Edits to a minibinder against a CENP-V/GFA domain-containing protein

The target is a CENP-V/GFA domain-containing protein from Dikarya.

Target sequence: MLAHNGGCLCGKIRYIYTGEPTTKVLCHCSDCRKISGSNYSVNFLIPEASFRVTVGTPKIFSKVADSGETINSYFCSHCGSMLWRESANCGPNKVVKAGTLDDSGKIISSAVFDAEVFTRSRIEWVLPIAGANQRVVE

Starting binder sequence: GLSEKELEAAFKDENFFKFMRENPEKQQRLKEEAKAKGLDPSQYFFEEMVEAYKAYRKEKGLPPLQ

Backbone model:
Amino acid sequence: MLAHNGGCLCGKIRYIYTGEPTTKVLCHCSDCRKISGSNYSVNFLIPEASFRVTVGTPKIFSKVADSGETINSYFCSHCGSMLWRESANCGPNKVVKAGTLDDSGKIISSAVFDAEVFTRSRIEWVLPIAGANQRVVE
Amino acid sequence: GLSEKELEAAFKDENFFKFMRENPEKQQRLKEEAKAKGLDPSQYFFEEMVEAYKAYRKEKGLPPLQ
């Protein structure tokens, strides 16, 4: 089984997952811009059975979305790195922030993304990824 | 070496992750060793931690991973 490691900037929180993400997706919604501090979030959906924390304990921030769903965001309280999110709508998956993976530049550069969601909120000068499904909402 | 069944058994075992969390210095050292050997750090780390856990279990008189 193939293993992949990641963690926060300061190293106090580390995680591992095995196998392949079920989905790779960009989210353009305004909440994702806030939590990433960027134009969008870059997400690898990892089955929770394949994901484990190996060092430390992340802090949790919970927000009730407009849908009424609670979304839990897991981050390092020391350095602020946003590591993953989870919600009932994502099923039994950790929504891992791909930028927190070790060697993330290589991994993200070679990734094939399945979809972009909330494209109605895409920043005007950001181009769509060719081949990814373009979803106005989700 | 490690069998695929041993890797799967360790990954499902909460005591393996407790063992791993109790050894953070070993985790860092293994990442450095992988780089020195030109190996994939994530895979090398995982497999070496499972080997260490197997040795720990044998020392404690626990059953083999299955």

Every structure and effect on binding described here is a computed estimate, plausible but unmeasured.

1. The first step applies E4D/S42R to the starting design, the initial parent. Binder Glu4 touches target Met1 and hydrogen-bonds to its backbone, while Ser42 lies against target His4 and Asn5, bonding to the Asn5 backbone. Predicted binding is weaker, and the edits are dropped. The variant has no reliable pose, but aspartate may fall short of Met1, or arginine may crowd Asn5.

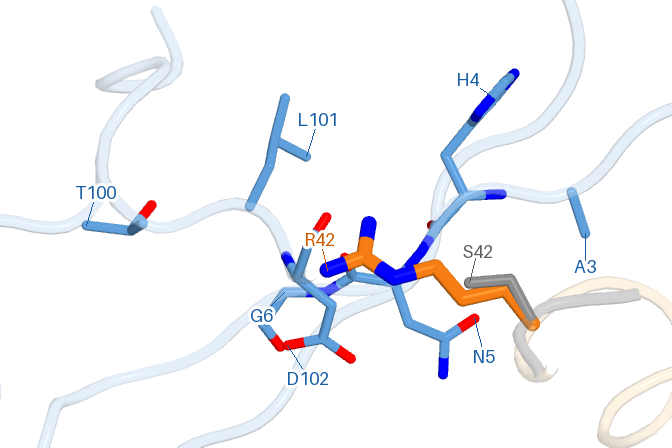
S42R is overlaid on the parent's pose, with the old side chain gray, the new one orange and target residues, including His4, Asn5 and Asp102, blue. The close-ups each come from a single predicted structure, whose polar contacts are dashed; the text follows the consensus of the predictions, so the two can differ.

2. L7V/F11S alters the binder's first helix, where Leu7 touches target Met1, and Phe11 sits among target Met1, Thr18, Ser50, Phe51 and Arg52. The pair is predicted to diminish binding and is discarded. The new contacts are uncertain, though both smaller side chains probably bury less nonpolar surface.

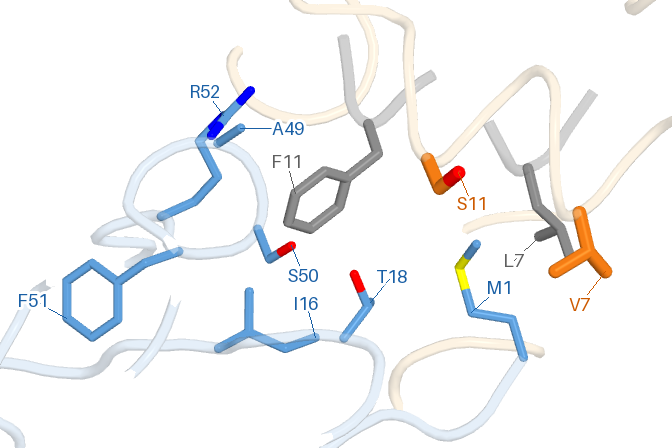
L7V/F11S is shown with target Met1, Thr18 and Ala49 to Arg52.

3. F17W/F45V replaces binder Phe17, which rests on target Arg52 and Thr54, and Phe45, which grazes target Asn5. By the model, this variant is less likely to bind, so the parent stays. No dependable pose emerges to explain the loss, and either edit could be responsible.

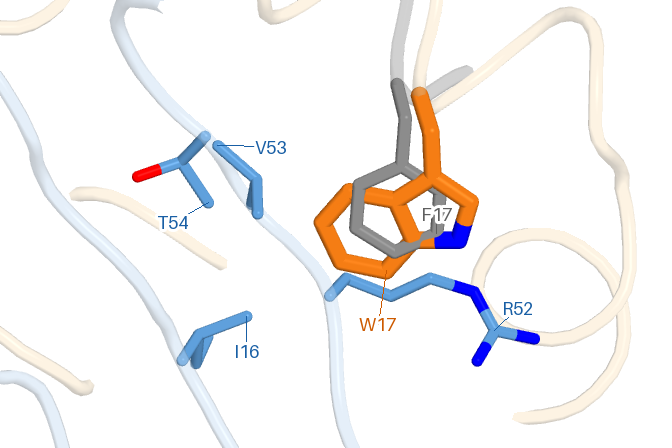
F17W is shown beside target Ile16, Arg52, Val53 and Thr54.

4. F11W/K31R changes binder Phe11, between target Met1, Thr18 and Ser50 to Arg52, and Lys31, which forms a salt bridge with target Asp102 near the like-charged Arg14. Predicted binding is stronger, and this design becomes the parent. Trp11 keeps the old contacts, adds target Ile16 and Tyr17, and hydrogen-bonds to the Ala49 backbone. Arg31 gives up the salt bridge and leans on Arg14. Binder Gln27 also gains a hydrogen bond to target Thr54, and Phe45 reaches Ile16. The larger indole, with its NH donor, plausibly fills this site better, although neither edit is tested alone.

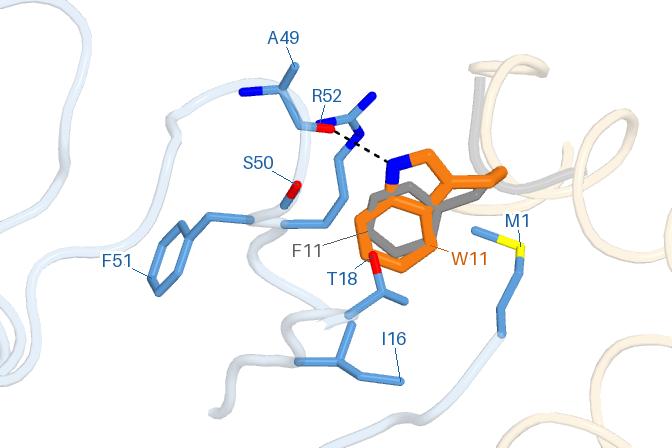
F11W is shown among target Met1, Ile16, Thr18 and Ala49 to Arg52.

5. In R21Y/P24E, the outgoing binder residues touch target Thr54 and Val55, respectively. Predicted binding is essentially unchanged, and the parent is retained. Tyr21 spans target Thr54, Val55 and Gly56, Glu24 still meets Val55, and binder Glu14 gains a salt bridge with target Arg52. These additions may be too exposed to contribute much.

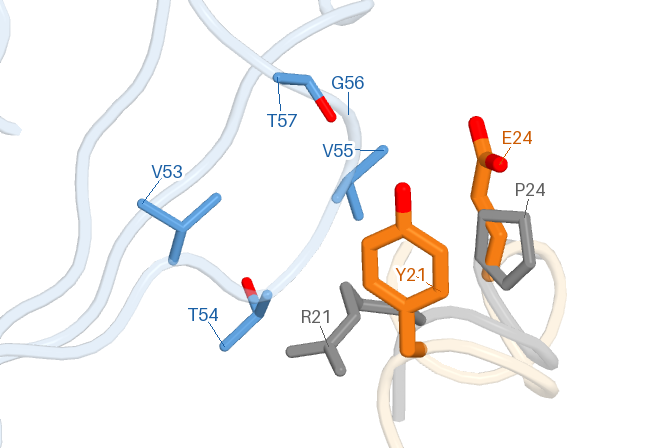
R21Y/P24E appears alongside target Val53 to Thr57.

6. F17D/Q43A edits binder Phe17, which lies on target Arg52, and Gln43, which touches target Leu2 and hydrogen-bonds to the backbone of Met1 and Ala3. The variant is predicted to bind far more weakly and is set aside. Its placement is uncertain, but losing an aromatic face, a hydrogen-bonding amide or both could explain the decline.

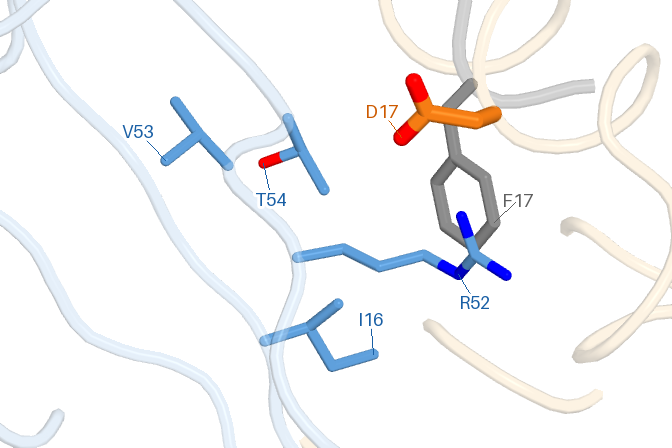
F17D is shown near target Ile16, Arg52 and Thr54.

7. W11E/Q43W exchanges binder Trp11, lodged between target Met1, Ile16 to Thr18 and Ala49 to Arg52, together with Gln43, the partner of the Met1 and Ala3 backbone. Predicted binding is much weaker, leaving the parent in place. No trustworthy pose results. Glutamate presumably puts a charge where a ring fits, and tryptophan cannot reproduce the bonding of glutamine's amide.

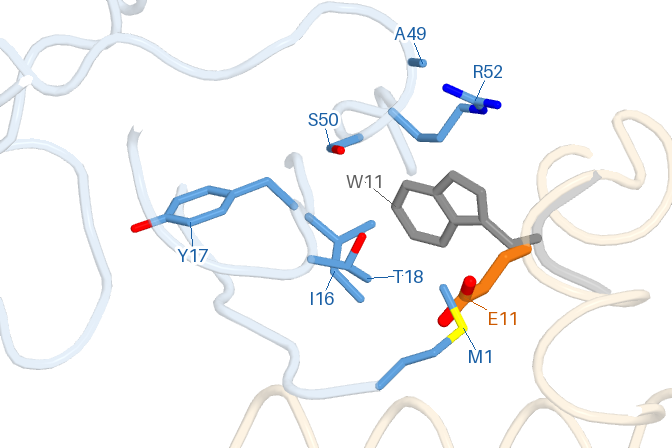
W11E is overlaid on the parent's pose among target Met1, Ile16, Ala49 and Arg52.

8. With E4Y/W11L, the binder changes at Glu4, bonded to the target's Met1 backbone, and at Trp11, bonded to its Ala49 backbone. The model makes binding far less likely, and neither edit is kept. The contacts are unresolved, but leucine lacks the indole's breadth and donor, and tyrosine may not replace the Glu4 bond.

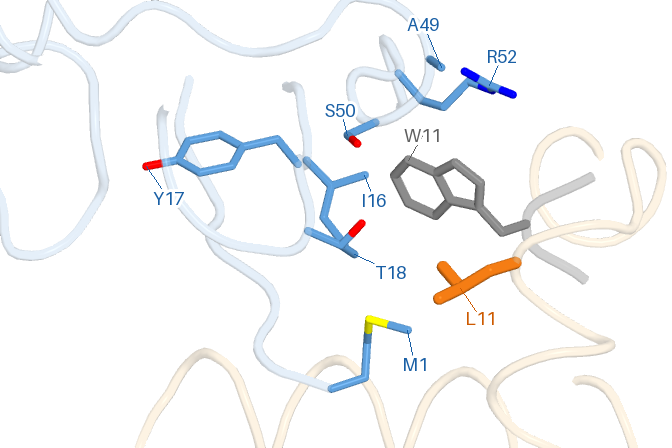
W11L appears with target Met1, Ile16 to Thr18, Ala49 and Arg52.

9. E4W/S42T substitutes binder Glu4, on target Met1, and Ser42, on target His4 and Asn5. The edits are predicted to diminish binding greatly and are dropped. The binder cannot be placed reliably. Threonine retains a hydroxyl, so its added methyl or the loss of the Glu4 carboxylate may be the difficulty.

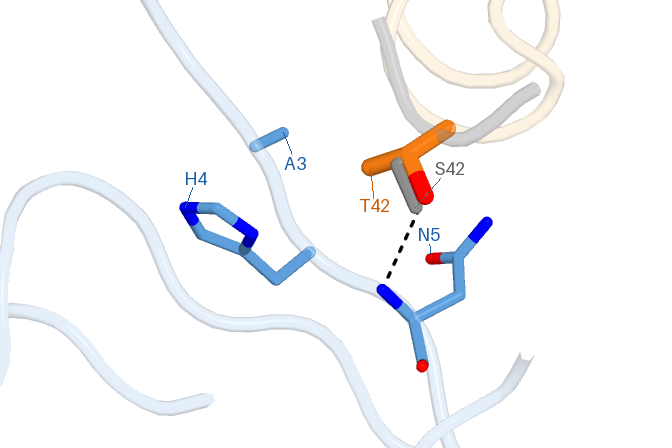
S42T is shown against target Ala3, His4 and Asn5.

10. P24Y/R31D replaces binder Pro24, next to target Val55, and Arg31, against target Arg14. Predicted binding is weaker, so the parent stands. Tyr24 still touches Val55, but Asp31 finds no lasting partner, and binder Gln27 loses a hydrogen bond to target Thr54. Although its charge complements Arg14, aspartate may be too short to preserve the contact.

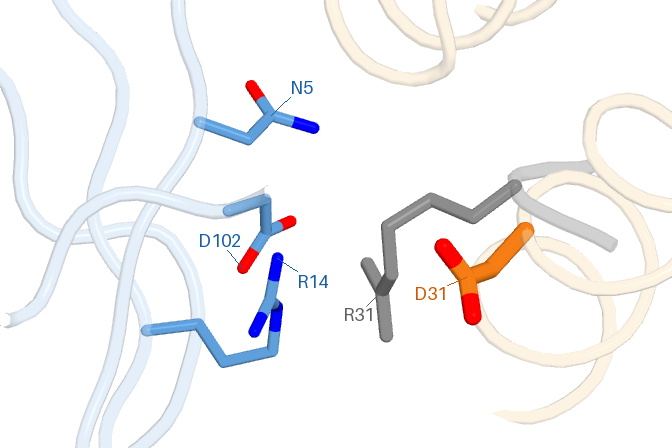
R31D is shown with target Asn5, Arg14 and Asp102.

11. F17W/F45S changes binder Phe17, on target Arg52, and Phe45, now on target Asn5 and Ile16. This design is predicted to bind far more tightly and becomes the parent. Trp17 covers target Ile16, Arg52 and Thr54, and Ser45 hydrogen-bonds to Asn5, while binder Arg21 and Gln43 lose their packing against target Thr54 and Leu2, respectively. The indole probably bridges the target's strands, with serine suiting the polar Asn5. Since F17W also occurs in the unfavorable step 3, any benefit seems to depend on residue 45 or on the inherited F11W/K31R.

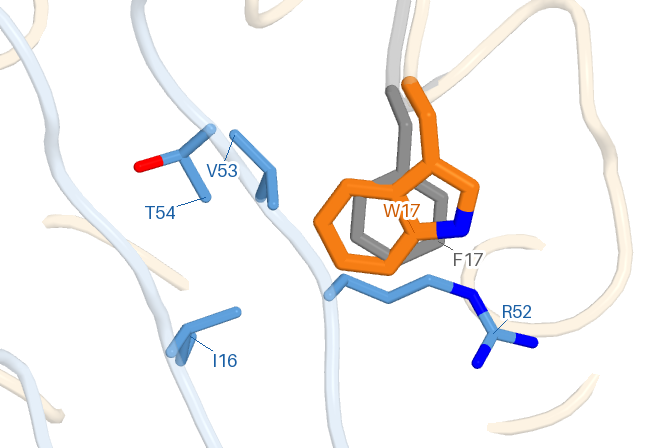
F17W appears with target Ile16 and Arg52 to Thr54.

12. W11T/Q43N alters binder Trp11, in its site around target Ile16 and Ala49, and Gln43, bonded to the backbone of target Met1 and Ala3. Predicted binding is much weaker, and the parent is kept. Without a credible pose, the likely explanation is that threonine underfills the site or that the shorter asparagine cannot reach the backbone.

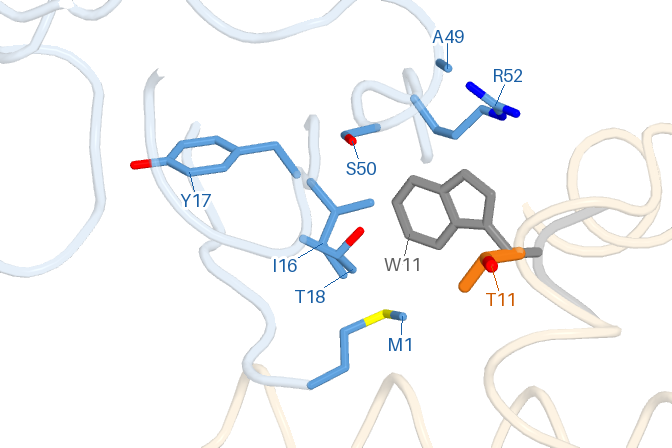
W11T is shown among target Met1, Ile16, Thr18, Ala49 and Arg52.

13. M20F/P41Q edits binder Met20, which rests on target Thr54, and Pro41, which only brushes target Asn5. By the model, the variant is far less likely to bind, and it is discarded. Its contacts are unknown. A rigid ring may fit less well than flexible methionine, or proline may help shape the binder's fourth helix.

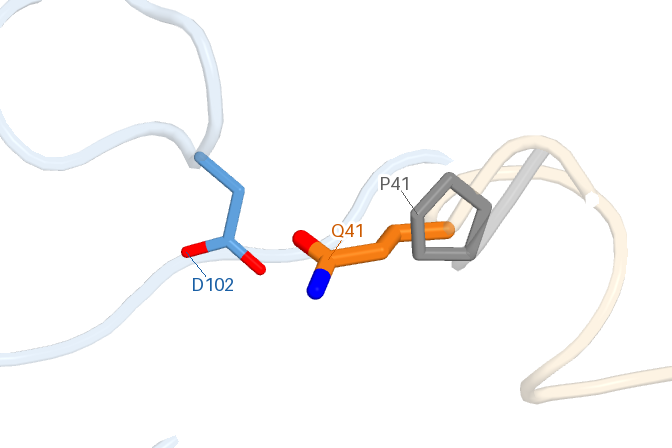
P41Q is shown with target Asp102.

14. M20Q/Q27Y changes binder residues that meet target Thr54, Met20 through packing and Gln27 through a hydrogen bond to its backbone. The pair is predicted to diminish binding sharply and is not carried forward. No reliable arrangement emerges, but a polar residue at 20 and a bulky ring at 27 could each disturb the hold on this strand.

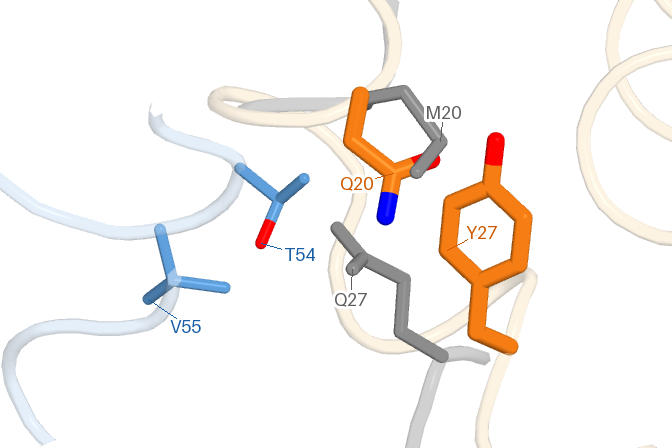
M20Q/Q27Y is overlaid on the parent's pose beside target Thr54 and Val55.

15. W11F/F46A replaces binder Trp11, bonded to the target's Ala49 backbone, and Phe46, which covers target Met1, Ala3 and Ile16. The variant is predicted to bind much more weakly, so the parent remains. Its pose is unresolved. Phe11 is accommodated in the starting design, which hints that losing Phe46 matters, though the edits are not separated.

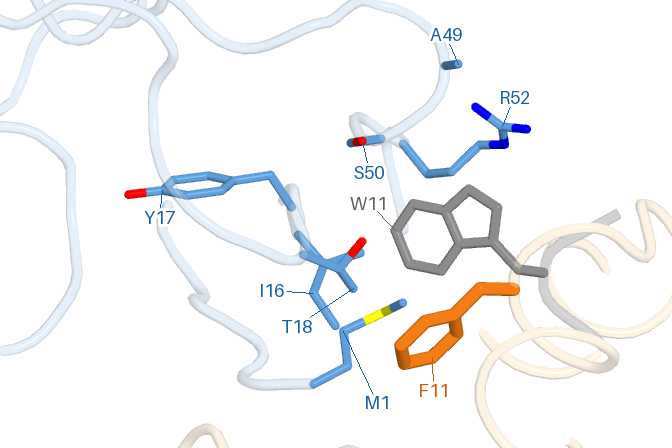
W11F appears among target Met1, Ile16, Tyr17, Ala49 and Arg52.

16. E8I/S42V exchanges binder Glu8, which touches target Met1, and Ser42, bonded to the target's Asn5 backbone. Predicted binding is far weaker, and the edits are dropped. Val42 touches target Ala3, His4, Asn5 and Ile16 but lacks the hydrogen bond, and Ile8 makes no persistent contact. Binder Glu4 and Gln43 lose their bonds to the Met1 and Ala3 backbone, respectively, and Leu7 leaves Met1. The edits appear to loosen the hold on the target's N-terminus.

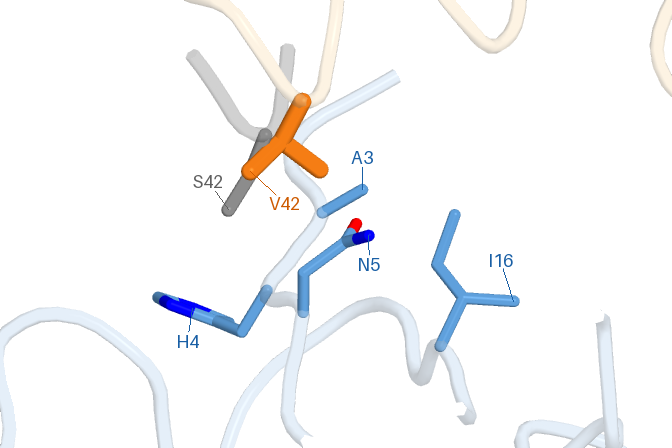
S42V is shown with target Ala3, His4, Asn5 and Ile16.

The best design comes from step 11 and carries F11W/F17W/K31R/F45S. Its interface is modelled with confidence, and its predicted binding is far stronger than that of the starting design.

Final binder sequence: GLSEKELEAAWKDENFWKFMRENPEKQQRLREEAKAKGLDPSQYSFEEMVEAYKAYRKEKGLPPLQ

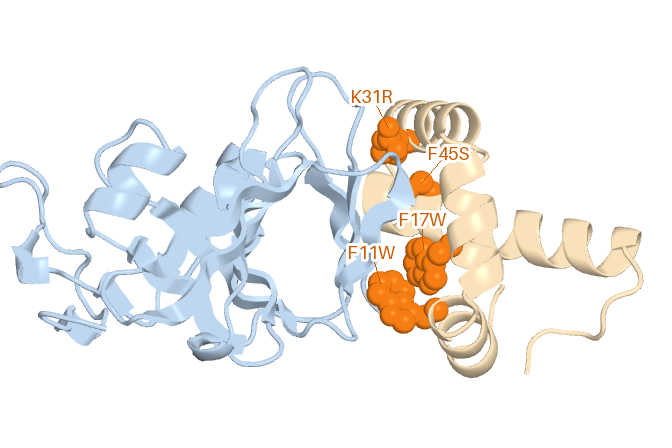
The final complex shows the target in pale blue and the binder in pale orange, with side chains that differ from the start as orange spheres.

The predictions favor large aromatics around target Ile16: binder Trp11, which also bonds to the target's Ala49 backbone, Trp17 across target Arg52 and Thr54, and Phe46 over target Met1 and Ala3. Along the target's N-terminal segment, they favor polar side chains of suitable length, with binder Glu4 and Gln43 bonding to the backbone and the small Ser42 and Ser45 bonding to Asn5. Binder Leu7 and Glu8 flank target Met1, Met20 and Gln27 hold target Thr54, and the long Arg31 reaches target Arg14.

Because all edits come in pairs, these preferences remain inferences. With that reservation, the predictions argue against smaller or acidic residues at binder positions 11 and 17, truncation at 46, larger or branched residues at 42, and giving up hydrogen bonds to the target's backbone for extra bulk.